# Shaping a nanobody against a putative gamma-glutamylcyclotransferase

A tryptophan stands out from one helix of the target, a putative gamma-glutamylcyclotransferase from Cellvibrionales, on a surface rich in aromatic and acidic side chains.

Target sequence: MQAIFLYGSLMDTEIRRHVFADTVSPGQVRPAVARDHRTLTYPGETFPILVPQPGGLVQGEVLLSPNSEALARMAFYEGDEYGMAALNIELENGQQLTAHYNQASNEELPVTEPWCFHQWQRSERDTLVEMCRQYMHRCWGKMSVLEADAVWQELQSLRA

Starting nanobody: QVQLQESGGGLVQAGGSLRLSCTTSGLTPSIVAFSWFRQAPGEEREFVGAIRRRSGATDYADSVKGRFTISRDNAKNTFYLQMNSLKTEDTAVYYCAAIERPILGPSSSKYYWGQGTQVTVSS

The predicted pose of the binder on its target:
């Protein structure tokens, strides 16, 4: 059973709806905790990275048993240049399992601020929901990730 | 610091061929791909194609697919755009770019641009 740990914008149900469309059912996503990790805000951005930290705790979610289209959609949204890394997670019932997450290409990042999902939802979410909707609508199934990246840059500039 | 410089632009007749070069320096491990864009006067900058740094896989815009080829010479820190079967609508300033993605998500991308080189296709 493949499991993907979600720790950022994909914890938002509307973002998930635009990214995954109907390839993920509500029952496939459950609360999950990653111990010995934390989420940090990348400087100058609104999104998190997941990093190892002894004693740390990340309250995230797990996507269980995604089909191949769901995985491809997720890679399209997050970028397909990264390898998947494994971590242990704990479900709400105490069950432990190995899940995977997209690992950043450079593990040493100069970040110092914790990332807070609920703060992000209050201040940044609505903007990302609309950008995600347009990005997936215009690009998914029509172009590669690298070509689609130019569309994302365009969408960002229109909001300035 | 990451720097890019295009060369090889010029005037060519429709149906002809031209090869652009982009010499790179100061690349970081976070650079994941190299790409070509073009911009005609009064138009937005348009994606032409890209080559992934590690795998060498290429992607192209539909308008150039089958006519343009991107390749790379790692020993020379240079990547190329081979343009064949040129059309007058290919007339534009061509820019090379290096794409840095240190972390996940499309919002993390940063582009480093060259200065541009003019390609003019005459009928």
């Amino acid at each position: 059973m493949q499991a993907i740990f979600l720790y950022g914008s994909l914890m938002d149900t509307e973002i998930r709806r635009h990214v995954f469309a109907d390839t993920v059912s509500p029952g496939q996503v459950r609360p999950a905790v990653a111990r010995d990790h934390r989420t940090l805000t990348y400087p100058g951005e609104t999104f998190p990275i997941l990093v190892p930290q002894p004693g740390g705790l990340v309250q995230g979610e797990v996507l269980l048993s995604p089909n191949s289209e769901a995985l491809a959609r997720m890679a399209f949204y997050e970028g397909d240049e990264y390898g998947m890394a494994a971590l242990n997670i704990e479900l709400e019932n105490g069950q432990q399992l190995t899940a995977h997450y997209n690992q950043a290409s450079n593990e040493e990042l100069p970040v110092t601020e914790p990332w807070c999902f609920h703060q992000w939802q209050r201040s940044e979410r609505d903007t990302l929901v609309e950008m995600c909707r347009q990005y997936m609508h215009r690009c998914w199934g029509k172009m590669s990730v690298l070509e689609a990246d130019a569309v994302w840059q365009e969408l960002q500039s229109l909001r300035a | 610091q990451v720097q890019l410089q295009e060369s090889g632009g010029g005037l060519v007749q429709a149906g002809g061929s031209l090869r652009l070069s982009c010499t790179t320096s100061g690349l970081t491990p976070s650079i994941v791909a190299f790409s070509w864009f073009r911009q005609a006067p009064g138009e937005e900058r348009e994606f032409v194609g890209a080559i992934r740094r590690r795998s060498g896989a290429t992607d192209y815009a539909d308008s150039v697919k089958g006519r343009f080829t991107i390749s790379r010479d790692n020993a020379k820190n240079t990547f190329y755009l081979q343009m064949n079967s040129l059309k007058t609508e290919d007339t534009a300033v061509y820019y090379c770019a290096a794409i840095e993605r240190p972390i996940l998500g499309p919002s993390s991308s940063k582009y480093y641009w060259g200065q541009g080189t003019q390609v003019t296709v005459s009928s």

Every structure and binding verdict here comes from prediction, not measurement. Numbering is sequential along each chain rather than by an antibody scheme. All mutations are in the binder, and each variant is compared with the template, the best design so far.

## 1. Position 52

Problem: Arg52, in CDR2, forms salt bridges with target Asp80 and Glu81 and touches target Leu146. What does Arg52 to Lys do?

Solution: The mutation is computed to be unfavorable, and no reliable pose emerges. Lysine keeps the charge, but may span two carboxylates less well than arginine's broad guanidinium group.

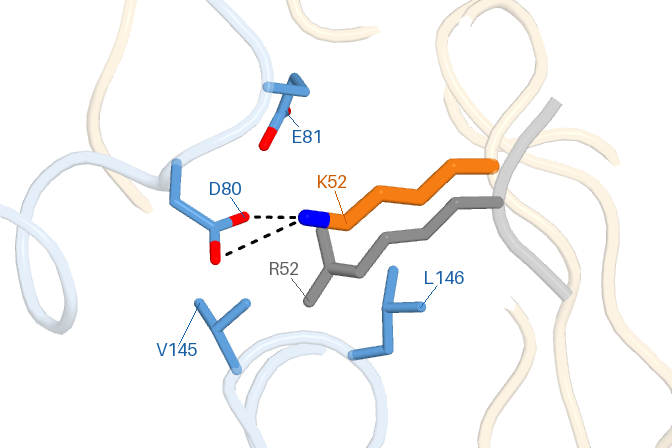
Arg52 to Lys near target Asp80 and Glu81, with the old side chain gray, the new one orange and target residues blue. Dashes in these pictures mark polar contacts in a single prediction; the discussion ignores those that don't recur across predictions.

## 2. Positions 52 and 107

Problem: Ser107, in CDR3, lies against target Phe47 and Trp152. What if Ser107 to Trp accompanies Arg52 to Lys?

Solution: The calculation disfavors the pair and leaves its placement uncertain. Lys52 is already disfavored alone, so tryptophan's own effect is unclear.

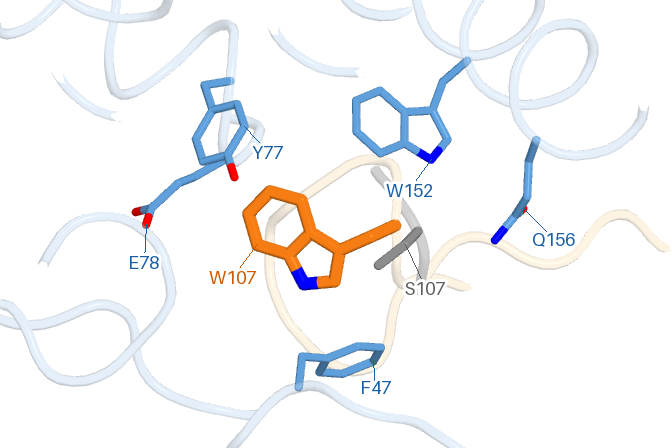
Ser107 to Trp near target Phe47 and Trp152.

## 3. Positions 29 and 102

Problem: Pro29, in CDR1, has no lasting contact, while Pro102, in CDR3, touches target Tyr42 and hydrogen-bonds through its backbone to target Ser105. How do Pro29 to Ser and Pro102 to Leu fare?

Solution: They are computed to be favorable and enter the template. Ser29 hydrogen-bonds to target Asn106, and Leu102 keeps a backbone bond to target Ser105 while meeting target Leu109. Either the polar or the hydrophobic addition could explain the gain.

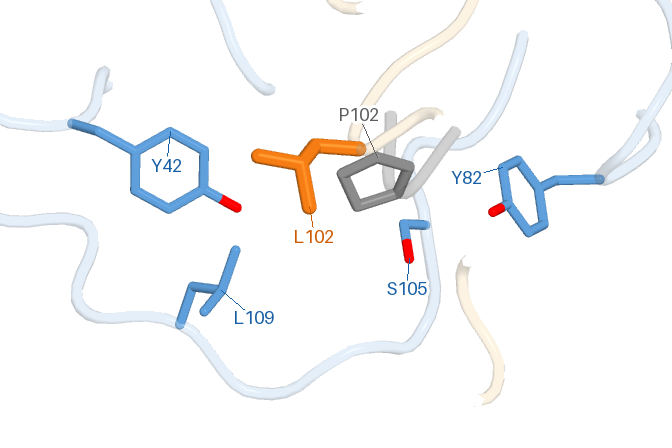
Pro102 to Leu near target Tyr42, Ser105 and Leu109.

## 4. Position 107

Problem: Ser107 now rests on target Trp152. What follows from Ser107 to Glu?

Solution: The calculation favors it, and the template takes it up. Glu107 hydrogen-bonds to target Ser9 and lies against target Phe47 and Leu128. It probably helps by combining reach with a polar tip.

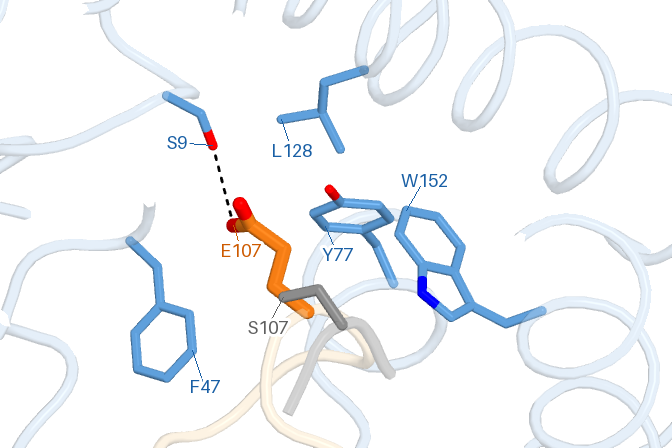
Ser107 to Glu near target Ser9, Phe47 and Leu128.

## 5. Positions 105 and 110

Problem: In CDR3, Gly105 shares a backbone hydrogen bond with target Glu78, and Lys110 grazes target Gln153. What about Gly105 to Asp with Lys110 to Arg?

Solution: This variant is strongly disfavored and has no dependable pose. A side chain at 105 may crowd or strain the loop, though the mutations cannot be separated.

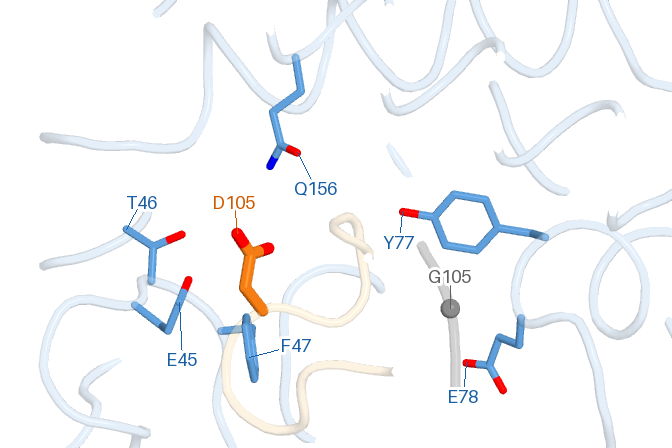
Gly105 to Asp near target Tyr77 and Glu78, with the variant laid onto the earlier design's pose.

## 6. Positions 59 and 104

Problem: Asp59, in CDR2, hydrogen-bonds to target Ser144, and Leu104, in CDR3, nestles against target Glu78, Gly83 and Asn102. How does the interface respond to Asp59 to Glu and Leu104 to Tyr?

Solution: The result is computed to be very unfavorable. Glu59 keeps its bond and Tyr104 adds one to the backbone of target Gly83, but binder Ser109 and Tyr111 lose theirs to target Asp149. The larger side chains may displace CDR3.

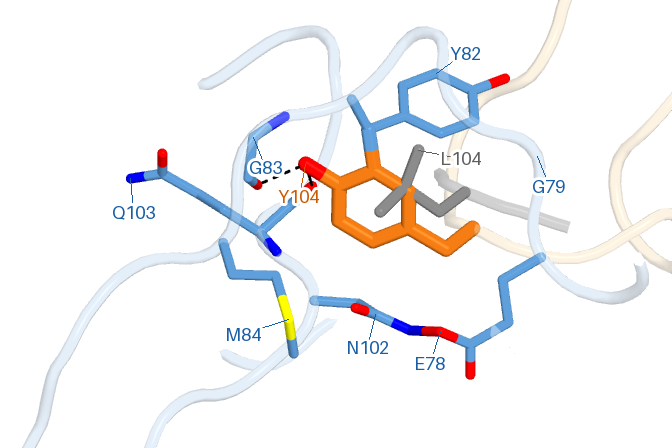
Leu104 to Tyr near target Glu78, Tyr82 and Gly83.

## 7. Positions 59 and 107

Problem: Asp59 and Glu107 hydrogen-bond to target Ser144 and Ser9, respectively. What comes of Asp59 to Phe with Glu107 to Val?

Solution: The calculation heavily disfavors them and finds no convincing pose. Neither new side chain can hydrogen-bond, a plausible cause.

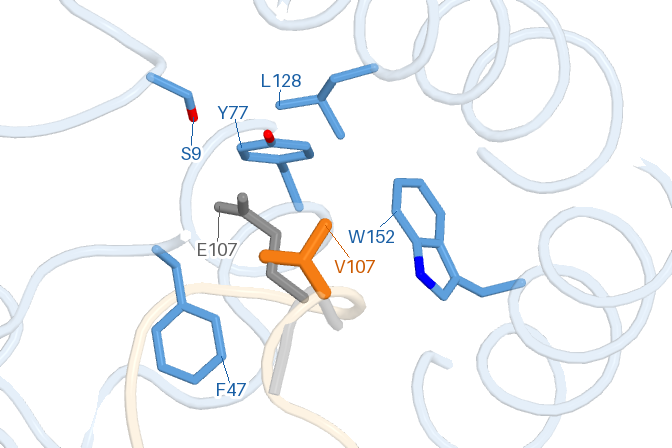
Glu107 to Val near target Ser9, Phe47 and Leu128.

## 8. Positions 50 and 103

Problem: Ala50, in CDR2, touches target Leu146, and Ile103, in CDR3, touches target Phe47, Ile49 and Ala104. What do Ala50 to Ile and Ile103 to Pro bring?

Solution: A large predicted loss, with the binder's position in doubt. Isoleucine may be too bulky at 50, or proline may constrain CDR3 badly.

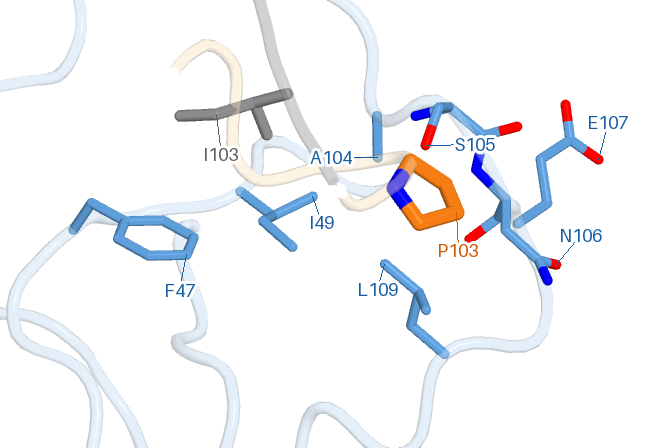
Ile103 to Pro near target Phe47, Ile49 and Ala104, with the variant laid onto the earlier design's pose.

## 9. Positions 30 and 106

Problem: Ser30, in CDR1, brushes target Ser105 and Asn106, while Pro106, in CDR3, sits against target Tyr77 and Trp152. What happens with Ser30 to Gly and Pro106 to Ala?

Solution: The pair is computed to be highly unfavorable, without a trustworthy pose. Both mutations loosen the backbone, and alanine may fit the aromatic rings less well.

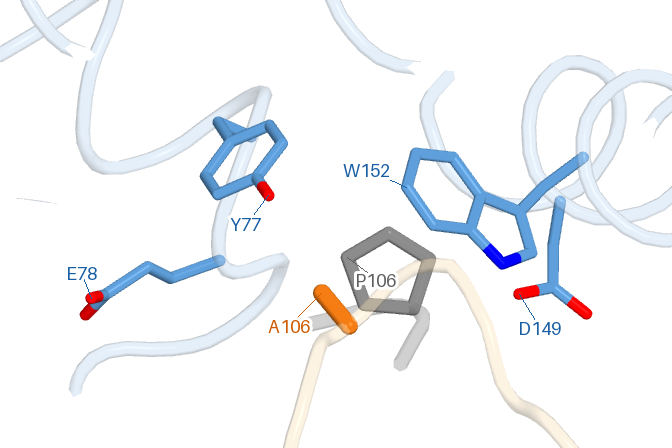
Pro106 to Ala near target Tyr77 and Trp152, with the variant laid onto the earlier design's pose.

## 10. Positions 105 and 109

Problem: Gly105 bonds to the backbone of target Glu78, and Ser109, in CDR3, to target Asp149 and Gln153. How does Gly105 to Asp fare with Ser109 to Lys?

Solution: It is sharply disfavored, and the pose is unresolved. Asp105 is shared with variant 5, which casts suspicion on it without isolating it.

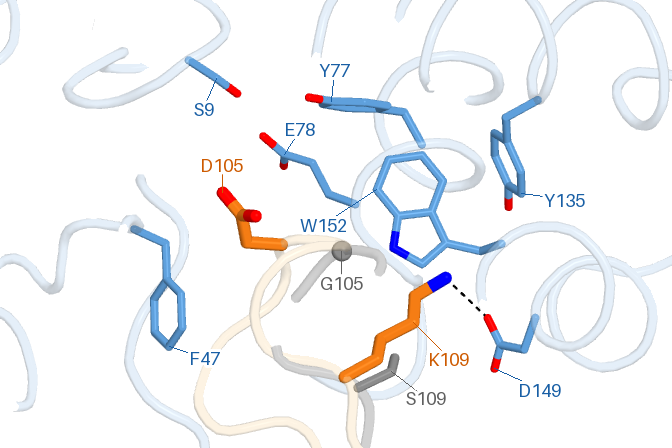
Ser109 to Lys and Gly105 to Asp near target Glu78 and Asp149.

## 11. Positions 105 and 107

Problem: Gly105 meets target Glu78, and Glu107 meets target Ser9, Phe47 and Leu128. What is the effect of Gly105 to Glu and Glu107 to Ile?

Solution: The combination is computed to be unfavorable. Glu105 brings its negative charge close to target Glu78, and Ile107 shifts toward target Asp149 and Trp152. Repulsion and the lost bond to target Ser9 may both contribute.

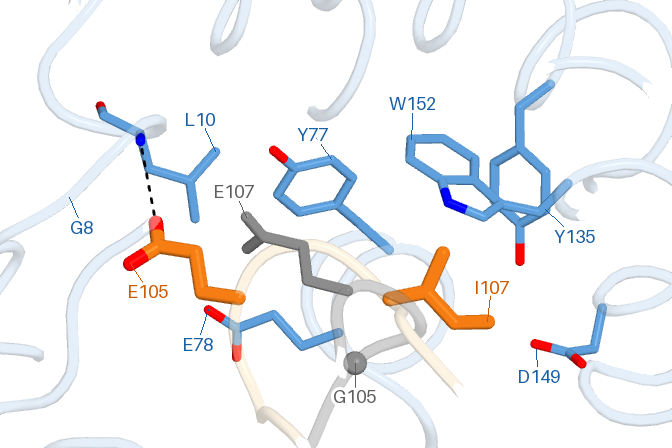
Glu107 to Ile and Gly105 to Glu near target Glu78 and Trp152, with the old binder laid onto the new pose.

## 12. Position 103

Problem: Ile103 lies against target Phe47, Ile49 and Ala104. What does Ile103 to Gly do?

Solution: It is favored by the calculation and joins the template. The side-chain contacts and some neighboring hydrogen bonds disappear, but the backbones of binder Gly103 and Arg101 now bond to target Tyr82. Glycine's freedom may let the loop settle better.

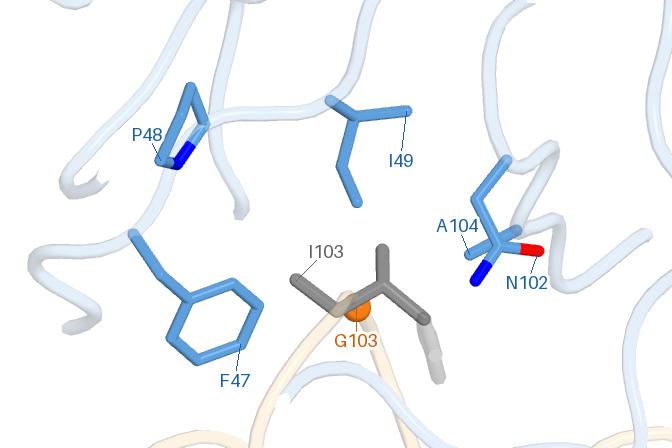
Ile103 to Gly near target Phe47, Ile49 and Ala104.

## 13. Positions 30 and 52

Problem: Ser30 hydrogen-bonds to target Asn106, and Arg52 pairs with target Asp80. What about Ser30 to Asp with Arg52 to Gln?

Solution: The calculation disfavors this variant. Asp30 bonds to target Ser105 instead, while Gln52 still touches target Leu146 but cannot form the salt bridge, the likelier cost.

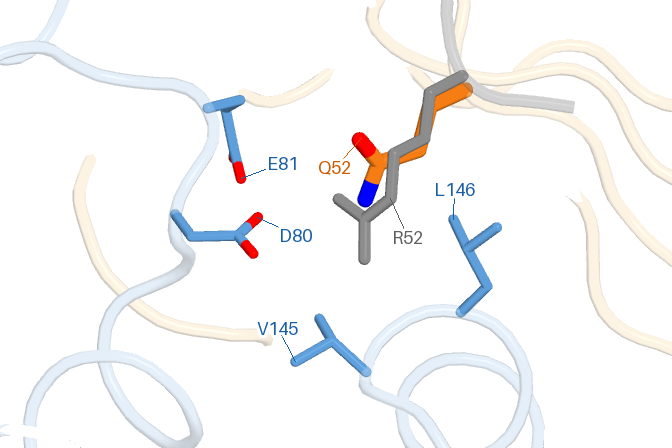
Arg52 to Gln near target Asp80, Glu81 and Leu146.

## 14. Position 100

Problem: Glu100, in CDR3, makes no persistent target contact. What follows from Glu100 to Asp?

Solution: The mutation is computed to be about neutral, so the template stands. Asp100 only skims target Asn106, consistent with a peripheral role.

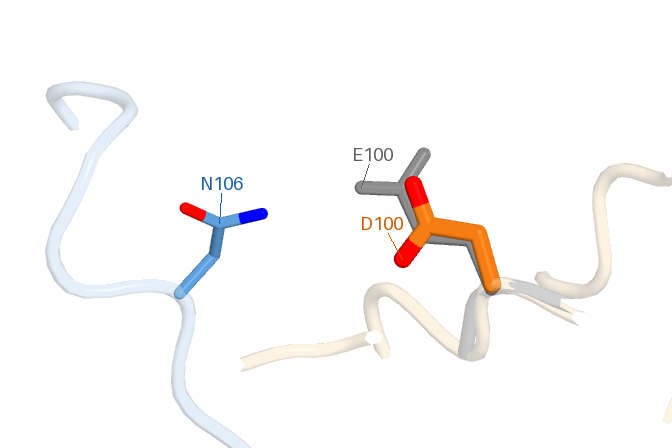
Glu100 to Asp near target Asn106.

## 15. Positions 105 and 107

Problem: Gly105 bonds to target Glu78, and Glu107 now bonds to target Tyr77 while touching target Leu128 and Trp152. How do Gly105 to Asn and Glu107 to Met fare?

Solution: They are strongly disfavored. Asn105 keeps the backbone bond, and Met107 keeps the packing but loses the bond to target Tyr77. That loss, or strain from replacing glycine, may be responsible.

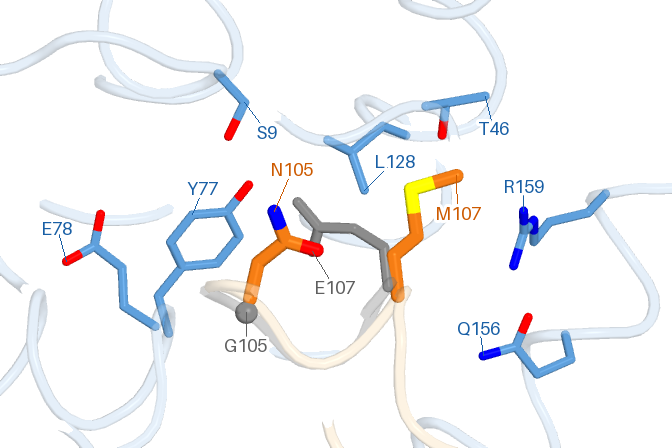
Glu107 to Met and Gly105 to Asn near target Tyr77, Glu78 and Leu128.

## 16. Positions 31 and 32

Problem: In CDR1, Ile31 has no regular target partner and Val32 touches target Glu81. What comes of Ile31 to Thr and Val32 to Ile?

Solution: The pair is computed to be favorable and becomes the template. Thr31 stays clear of the target, while Ile32 reaches target Tyr82 as well as Glu81. The added packing may explain the gain, though threonine could contribute indirectly.

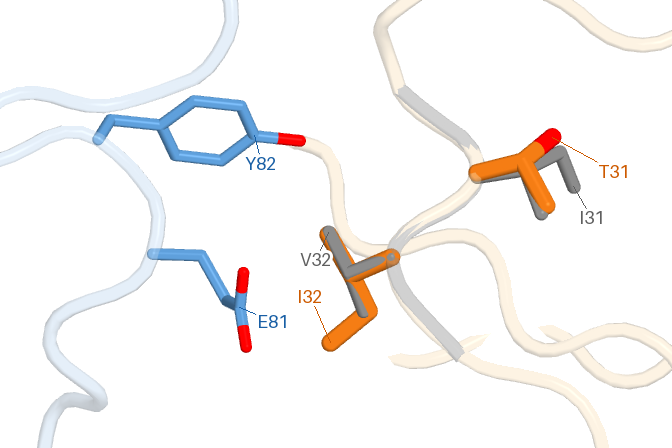
Val32 to Ile and Ile31 to Thr near target Glu81 and Tyr82.

## 17. Positions 106 and 108

Problem: In CDR3, Pro106 contacts target Tyr77, Tyr135 and Trp152, and Ser108 contacts target Phe47. What do Pro106 to Ile and Ser108 to Trp bring?

Solution: The calculation disfavors them by a wide margin. Ile106 bonds through its backbone to target Tyr77 and Trp152, and Trp108 still meets target Phe47. These contacts do not explain the drop; lost proline rigidity is one possibility.

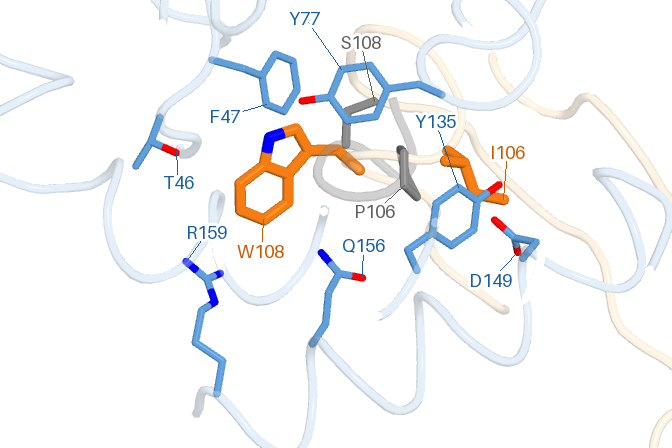
Pro106 to Ile and Ser108 to Trp near target Phe47, Tyr77 and Tyr135.

## 18. Positions 29 and 30

Problem: Ser29 touches target Glu107, and the backbone of Ser30 bonds to target Tyr82. What happens with Ser29 to His and Ser30 to Glu?

Solution: The computed result is essentially unchanged, and the template is kept. His29 retains its contact and Glu30 bonds to target Ser105, suggesting a tolerant edge.

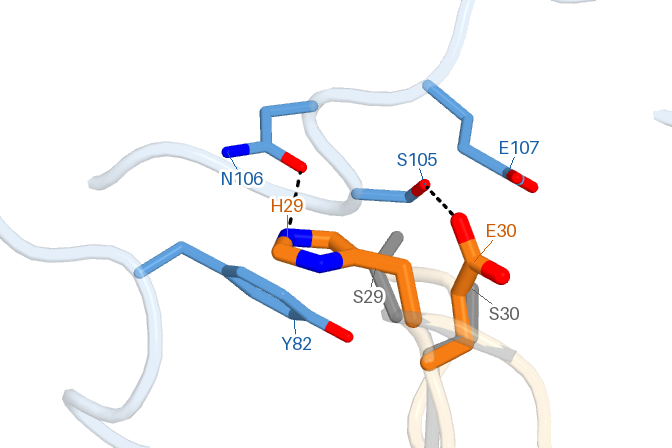
Ser30 to Glu and Ser29 to His near target Tyr82, Ser105 and Glu107.

## What the predictions favor

Variant 16 is the best design, with a confidently modelled interface and predicted binding far better than at the start. It carries Pro29 to Ser, Ile31 to Thr, Val32 to Ile, Pro102 to Leu, Ile103 to Gly and Ser107 to Glu.

Final sequence: QVQLQESGGGLVQAGGSLRLSCTTSGLTSSTIAFSWFRQAPGEEREFVGAIRRRSGATDYADSVKGRFTISRDNAKNTFYLQMNSLKTEDTAVYYCAAIERLGLGPESSKYYWGQGTQVTVSS

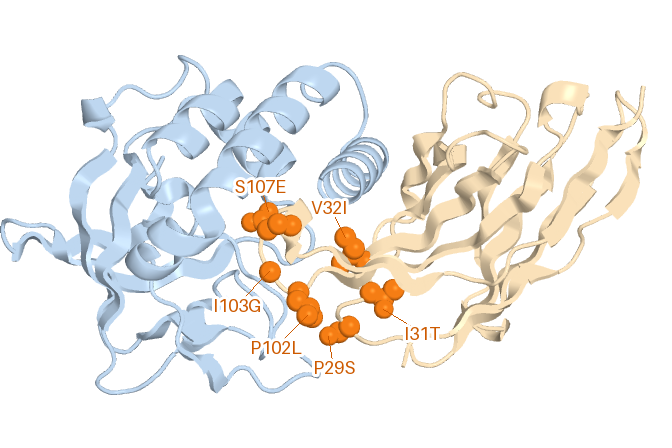
The final complex, with the target pale blue, the binder pale orange and side chains that differ from the start as orange spheres.

CDR3 carries much of the modelled interface. The predictions favor flexible glycine at 103 and long, polar glutamate at 107, beside target Leu128 and Trp152. They also support keeping Gly105 at target Glu78 and Pro106 among the target's aromatic rings, although these are only ever mutated alongside other positions. Binder Leu102 and Leu104 supply hydrophobic packing, while Arg101, Ser109 and Tyr111 engage target Asp149.

Elsewhere, the predictions favor arginine at 52 for target Asp80 and Glu81, and designs with Ile32 against target Tyr82 and Asp59 at target Ser144. Binder positions 29, 30 and 100 allow some polar substitutions. The calculations argue against lysine at 52 and against combinations that add a side chain at 105, remove Pro106 or make 107 hydrophobic.